The target is a GerMN domain-containing protein from Streptomyces.

Target sequence: MTRPRTALTCCVLALAAVGCGIRPTGVTAGGTAPSGISKSMRIYFVSDTGLRGVSRPGTKVDHFQLAYRLLLNGPTEEERADGLANLVRPDKWLNVTAHHGNVTVRTPGYTAESPGDQSTGQLVCTFARAEVLLHGTRPDKVQVTFVTGKERAGPYQCQQFLSN

Starting minibinder sequence: DLEDFMEEIREDFMELMKVDKKDKKEIKKNMKKAKKLYKKYKKKAKKFIKEHGDGELDDEEKEELMDYLKNSYYTVMLYLEELLNQ

Co-folded model of the target and the binder:
């Protein structure tokens, strides 16, 4: 989305490379200003009061598999001391694709059968955030479906796991 | 069909993750094999799409297959890179 008014202003040199920018990490923001630190990747972990998203600002997430790796790395020592935990079990073969905000998680070894399952919520919310950053999909339009063999679970939305 | 082809892709890439975690030479060799396997499957996936035409695959399914292949490659490379860096 190249809408910077600066590009129009810099027509004098006619160099399209003038800081149009560069690779944002999937970019995008549903908010009013893309300022601030809140546009970074968030990874969702479990706490005593439900799911909690924590930022990973130092890592550019440019595909779903990296978001999954960050989730599997778990909370930092400080985050664990603050009560965060990771309930997602490793699945080397989890493969995530998306089309028009419909995120498909293919996993031969994982079954996400219940919306109340906290590990399912971790996956849904983490991948929904990644979809927002990667493709600019509105957060309330992201739907996540799990596919295991011939079985399907979902679609789910992250807010289903955050309402308490 | 599409699901069987995706399973074939998964099985072949999974084999490249079977390495001695302390053998950096084997890990780097398998990273090279993963790149070759990705190139091989790009050709096979395009052939699969042509052979199954619009009668069996819609445009969304064709895009999903190519993304699934790319993500399978990323999965292997991320894992092997992590092993190299401990």
């Amino acid at each position: 989305m190249t809408r910077p008014r600066t590009a129009l202003t810099c027509c004098v040199l006619a160099l399209a490379a003038v800081g149009c920018g560069i690779r944002p990490t999937g970019v995008t923001a549903g908010g009013t200003a893309p300022s601030g630190i809140s546009k970074s990747m968030r990874i969702y972990f479990v706490s005593d009061t439900g799911l909690r998203g924590v930022s990973r600002p130092g890592t550019k997430v440019d595909h779903f598999q990296l978001a999954y790796r960050l989730l599997l790395n778990g909370p930092t020592e400080e985050e664990r001391a603050d009560g965060l935990a990771n309930l997602v079990r490793p699945d080397k073969w989890l493969n995530v694709t998306a089309h028009h905000g419909n995120v498909t998680v293919r996993t031969p070894g994982y079954t996400a059968e219940s919306p109340g399952d906290q590990s399912t919520g971790q996956l849904v919310c983490t991948f929904a955030r990644a979809e927002v950053l990667l493709h600019g999909t509105r957060p309330d339009k992201v739907q996540v479906t799990f596919v295991t063999g011939k079985e399907r679970a979902g679609p789910y939305q992250c807010q289903q796991f955050l309402s308490n | 069909d599409l699901e069987d082809f995706m399973e074939e892709i998964r099985e072949d890439f999974m084999e490249l993750m079977k390495v001695d975690k302390k053998d950096k030479k084997e890990i780097k060799k398998n990273m090279k094999k993963a790149k070759k396997l990705y190139k091989k499957y790009k050709k096979k996936a395009k052939k699969f799409i042509k052979e199954h035409g619009d009668g069996e695959l819609d445009d969304e399914e064709k895009e999903e297959l190519m993304d699934y292949l790319k993500n399978s490659y990323y999965t292997v490379m991320l894992y092997l890179e992590e092993l190299l860096n401990q």

All structures and effects described here are computed predictions, and none rests on a binding measurement.

## Candidate 1

Y68F removes the hydroxyl from binder Tyr68, in helix 3, which lies against target Asn95 and Arg106 and makes a backbone hydrogen bond with Asn95. The candidate scores below the starting design. Its placement is uncertain, and the original contacts do not explain why the hydroxyl would matter.

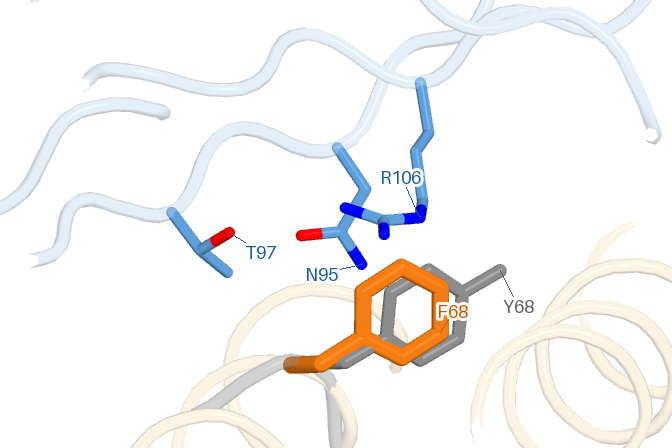
Y68F beside target Asn95, Thr97 and Arg106, with the old side chain gray, the new one orange and target residues blue. Throughout, dashed lines are the polar contacts of just the one model drawn; only those that persist from model to model count as bonds in the text.

## Candidate 2

E64D shortens the salt-bridge partner of target Arg106, while S72L replaces a serine hydrogen-bonded to target Asn95. Predicted affinity falls. No reliable binding mode emerges; either reduced reach or the lost hydroxyl could be responsible.

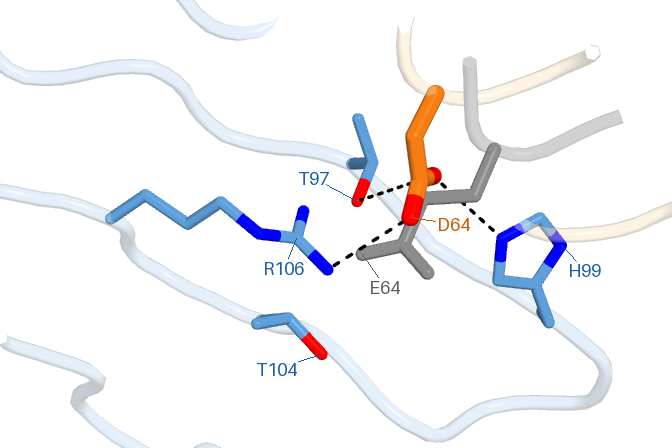
E64D near target Thr97, His99, Thr104 and Arg106.

## Candidate 3

E3Q, in helix 1, and E64L neutralize glutamates paired with target Arg106, and Y68R replaces the ring beside it. This candidate scores far below the incumbent, still the starting design. The arrangement is unresolved, but removing negative charge and adding positive charge near an arginine is plausibly unfavorable.

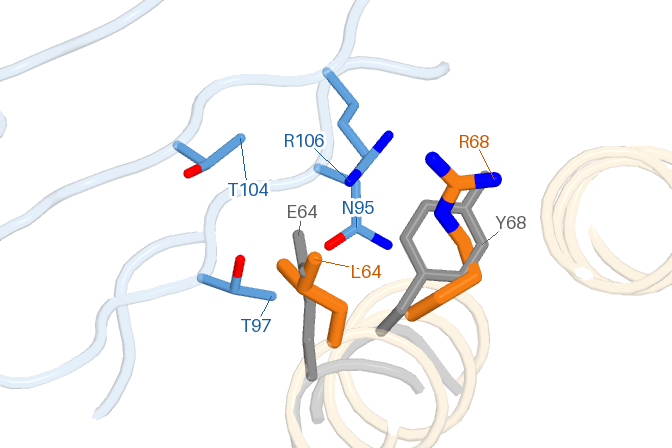
Y68R and E64L overlaid on the earlier design's pose, with target Asn95, Thr97, Thr104 and Arg106.

## Candidate 4

L78N alters a helix 3 leucine resting against target His63, Gln65 and Leu66. The mutation is expected to hurt, and the model cannot place the binder with confidence. A polar amide probably covers this patch less well than a nonpolar side chain.

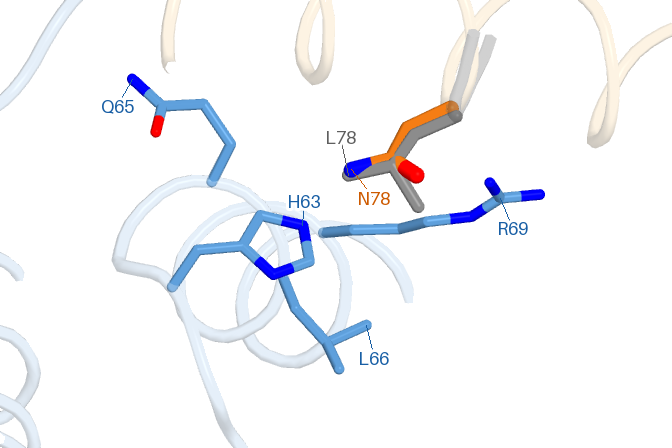
L78N with target His63, Gln65, Leu66 and Arg69.

## Candidate 5

N71E changes a helix 3 asparagine that touches target Gln65 and hydrogen-bonds to Asn95 and the Val96 backbone. Predicted affinity rises, making this the incumbent. Glu71 contacts target Phe64 and hydrogen-bonds to the backbone of Phe64 and Gln65, where amide groups near a helix's start may welcome a carboxylate. Binder Ser72 and Thr75 also gain contact with target Trp93 and Gln65, respectively.

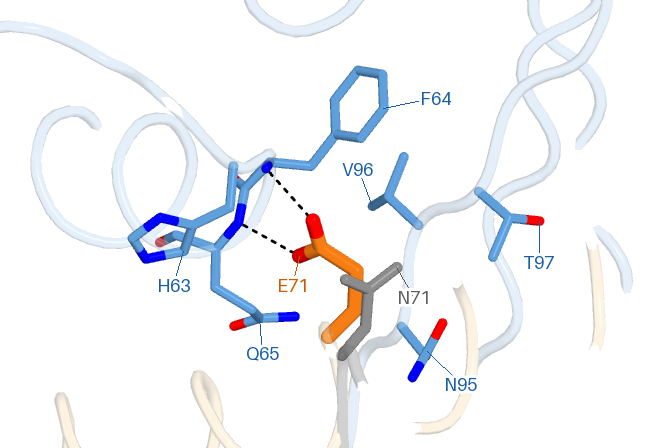
N71E among target His63, Phe64, Gln65, Asn95, Val96 and Thr97.

## Candidate 6

E60D shortens a helix 3 glutamate lying against target His99. The prediction is essentially unchanged, so the incumbent stays. Asp60 keeps the contact and adds a hydrogen bond to His99, which apparently contributes little.

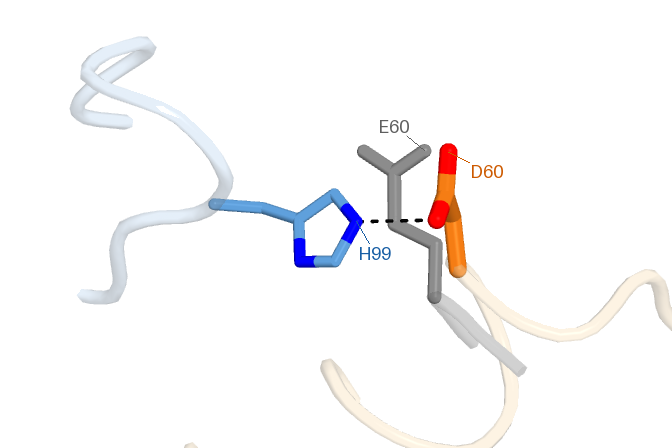
E60D beside target His99.

## Candidate 7

E82A removes the helix 3 carboxylate that pairs with target Arg69. It is predicted to diminish binding. Ala82 makes no lasting contact, and binder Glu71 loses its hydrogen bond to the target Phe64 backbone. The charge pair may help steady the helix on the target.

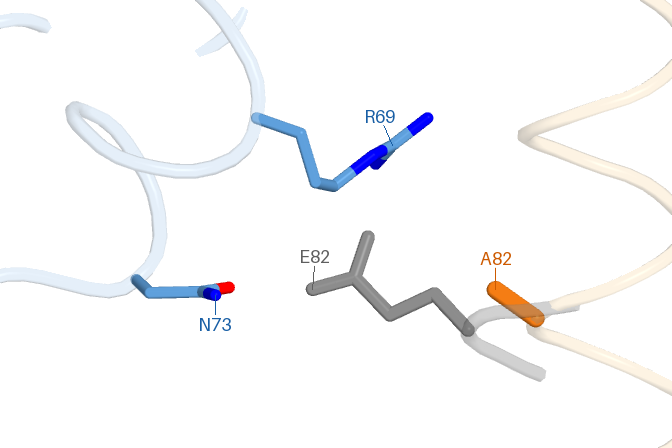
E82A near target Arg69 and Asn73.

## Candidate 8

Y79R replaces a helix 3 tyrosine that only grazes target Arg69. The candidate comes out behind in the prediction. Arg79 finds no stable partner, and binder Glu71 loses its hydrogen bonds to the target's Phe64 and Gln65 backbone. Repulsion from Arg69 is a possible cause.

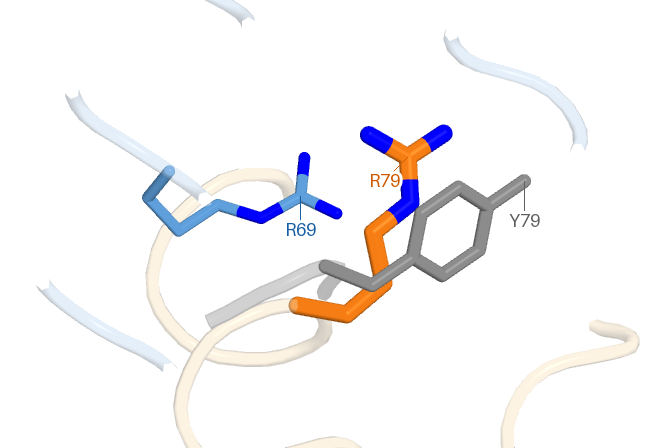
Y79R near target Arg69.

## Candidate 9

E63H, E64D and D67N alter acidic helix 3 residues that, respectively, brush target His99, pair with Arg106 and touch Thr97. Predicted affinity falls sharply, leaving no dependable model of the complex. E64D recurs from candidate 2, which casts suspicion on it without isolating its effect.

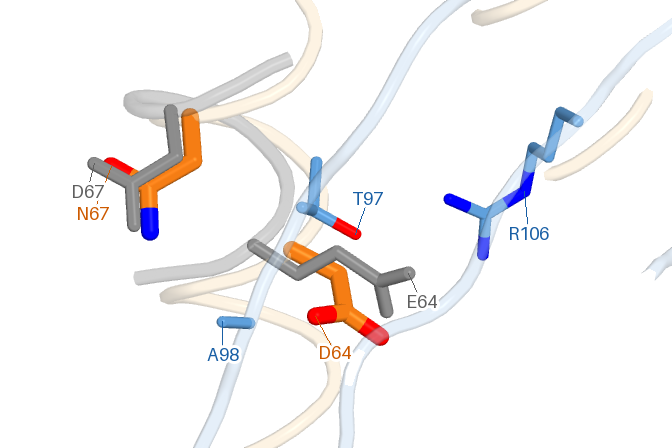
E64D and D67N with target Thr97, Ala98 and Arg106.

## Candidate 10

E82D shortens the partner of target Arg69. The candidate scores level with the incumbent and is not retained. Asp82 preserves the salt bridge, suggesting, alongside E82A, that charge matters more than length here.

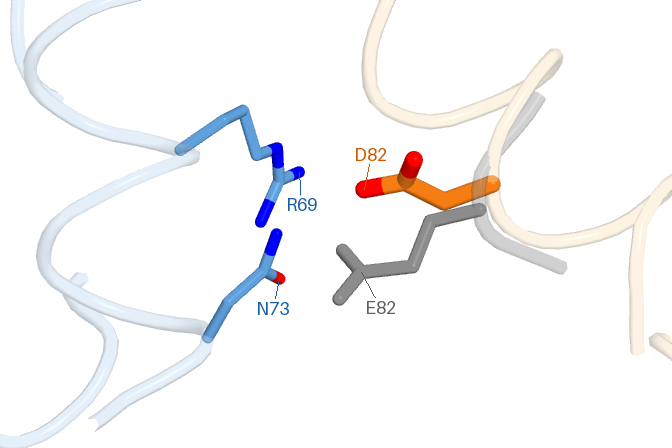
E82D near target Arg69 and Asn73.

## Candidate 11

D67S replaces the aspartate against target Thr97, and T75S trims a helix 3 threonine that hydrogen-bonds to target Gln65 and touches Trp93. Together they are predicted to boost binding, and both are carried forward. Ser67 still meets Thr97, while Ser75 keeps only a Gln65 contact, without the hydrogen bond. The contacts do not account for the gain.

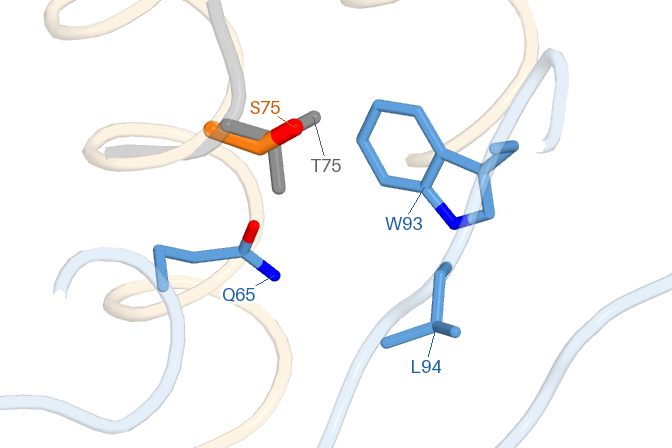
T75S with target Gln65, Trp93 and Leu94.

## Candidate 12

Y68A removes the ring against target Asn95 and Arg106, and L78I reshapes the side chain over His63, Gln65 and Leu66. The candidate scores far below the incumbent. The binder shifts: Ala68 has no persistent contact, and Ile78 meets Gln65, Arg69 and the target's own Tyr68. Binder Arg10 and Phe13 leave target Trp93, and Arg10 approaches the like-charged Arg106. Either mutation could have dislodged the interface.

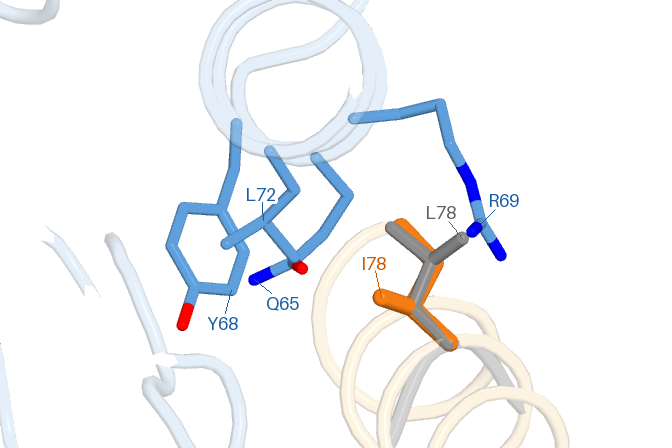
L78I with target Gln65, Tyr68, Arg69 and Leu72, the old binder overlaid on the new pose.

## Candidate 13

S75I and L78F enlarge the residues touching target Gln65 and, for position 78, His63 and Leu66 too. The pair comes out ahead in the prediction and becomes the incumbent. Ile75 additionally reaches target Trp93 and Asn95, Phe78 extends to Arg69, and binder Tyr68 now meets Trp93. Broader nonpolar coverage likely outweighs the loss of binder Glu82's salt bridge.

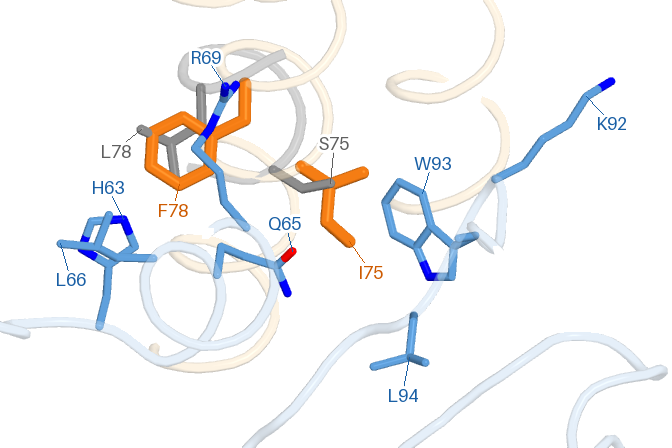
L78F and S75I with target His63, Gln65, Leu66, Arg69, Lys92, Trp93 and Leu94.

## Candidate 14

M6Y, R10L and F13Y change helix 1, where Met6 skims target Arg106 and Arg10 and Phe13 contact Trp93. The combination is expected to hurt substantially. Tyr6 meets Arg106, Tyr13 and Leu10 touch Trp93, and Leu10 also reaches Pro108. However, binder Tyr68 loses its contact and hydrogen bond with Trp93, and Glu71 its bond to the target Phe64 backbone. Repacking helix 1 may disturb the fit of helix 3.

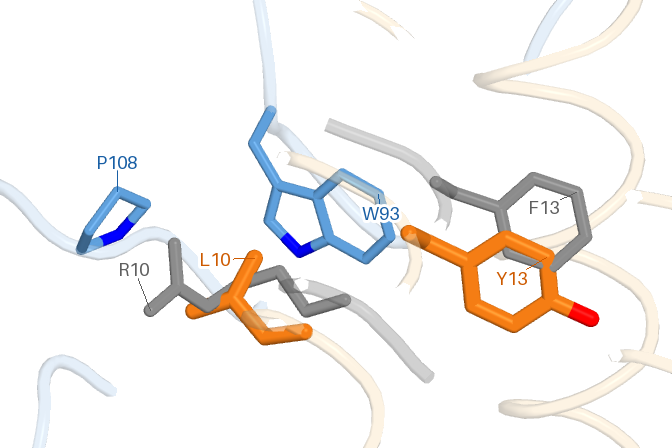
R10L and F13Y beside target Trp93 and Pro108.

## Candidate 15

K18D reverses the charge of a binder loop residue with no regular target contact. Predicted affinity falls steeply. Asp18 likewise stays clear of the target, although binder Tyr68 loses contact with target Trp93. An indirect effect on the binder's shape is possible, but the contacts leave so large a drop unexplained.

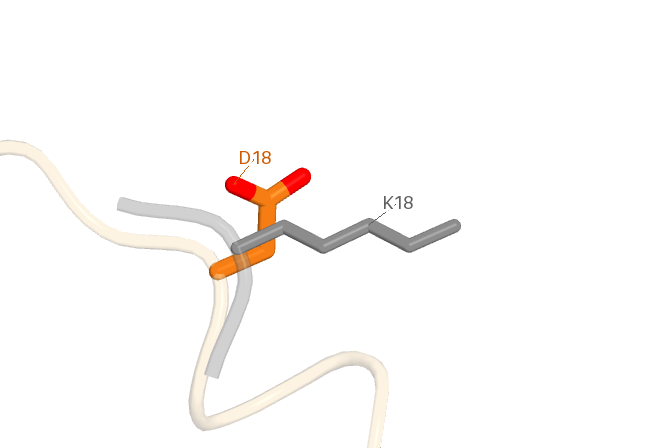
K18D, with no target residue close enough to draw.

## Candidate 16

F13N, E60M and Y74V replace residues touching, respectively, target Trp93, His99, and both His63 and Gln65. The candidate scores above the incumbent and replaces it. Each new side chain keeps its predecessor's partners. Binder Met6 settles against target Arg106, while Glu71 trades its Phe64 contact and backbone hydrogen bonds for contact with Asn95 and Val96. The gain may reflect this adjusted fit, but no single mutation can be credited.

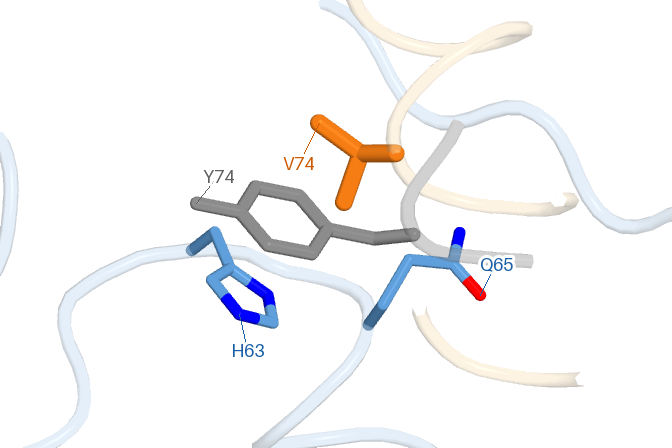
Y74V beside target His63 and Gln65.

## Final design

Candidate 16 is the best overall, scoring far above the start with a confidently predicted interface. It carries F13N, E60M, D67S, N71E, Y74V, T75I and L78F.

Final sequence: DLEDFMEEIREDNMELMKVDKKDKKEIKKNMKKAKKLYKKYKKKAKKFIKEHGDGELDDMEKEELMSYLKESYVIVMFYLEELLNQ

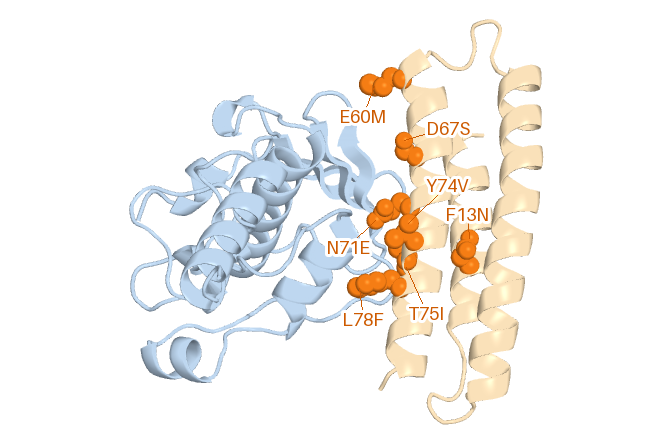
The final complex, target pale blue and binder pale orange, with side chains that differ from the start as orange spheres.

The predictions favor an interface carried mainly by binder helix 3. They prefer tyrosine at 68, against target Trp93, Asn95 and Arg106, and glutamate at 71, which finally hydrogen-bonds to target Gln65. Bulky nonpolar residues, jointly Ile75 and Phe78, suit the surface from target Trp93 across Gln65 to Leu66. Position 82 favors an acid facing target Arg69, where both glutamate and aspartate are tolerated. Binder Glu64 and Ser72, partners of target Arg106 and Asn95, appear worth keeping, although neither is tested alone. Helix 1 covers target Lys92, Trp93 and Pro108 through Arg10, Asn13, Met14 and Met17, while positions 60, 67 and 74 accept varied side chains.

The predictions disfavor removing the Tyr68 hydroxyl, asparagine at 78, alanine at 82, and added positive charge near the target's arginines. They also disfavor aspartate in place of binder Lys18, even though that position lies outside the interface.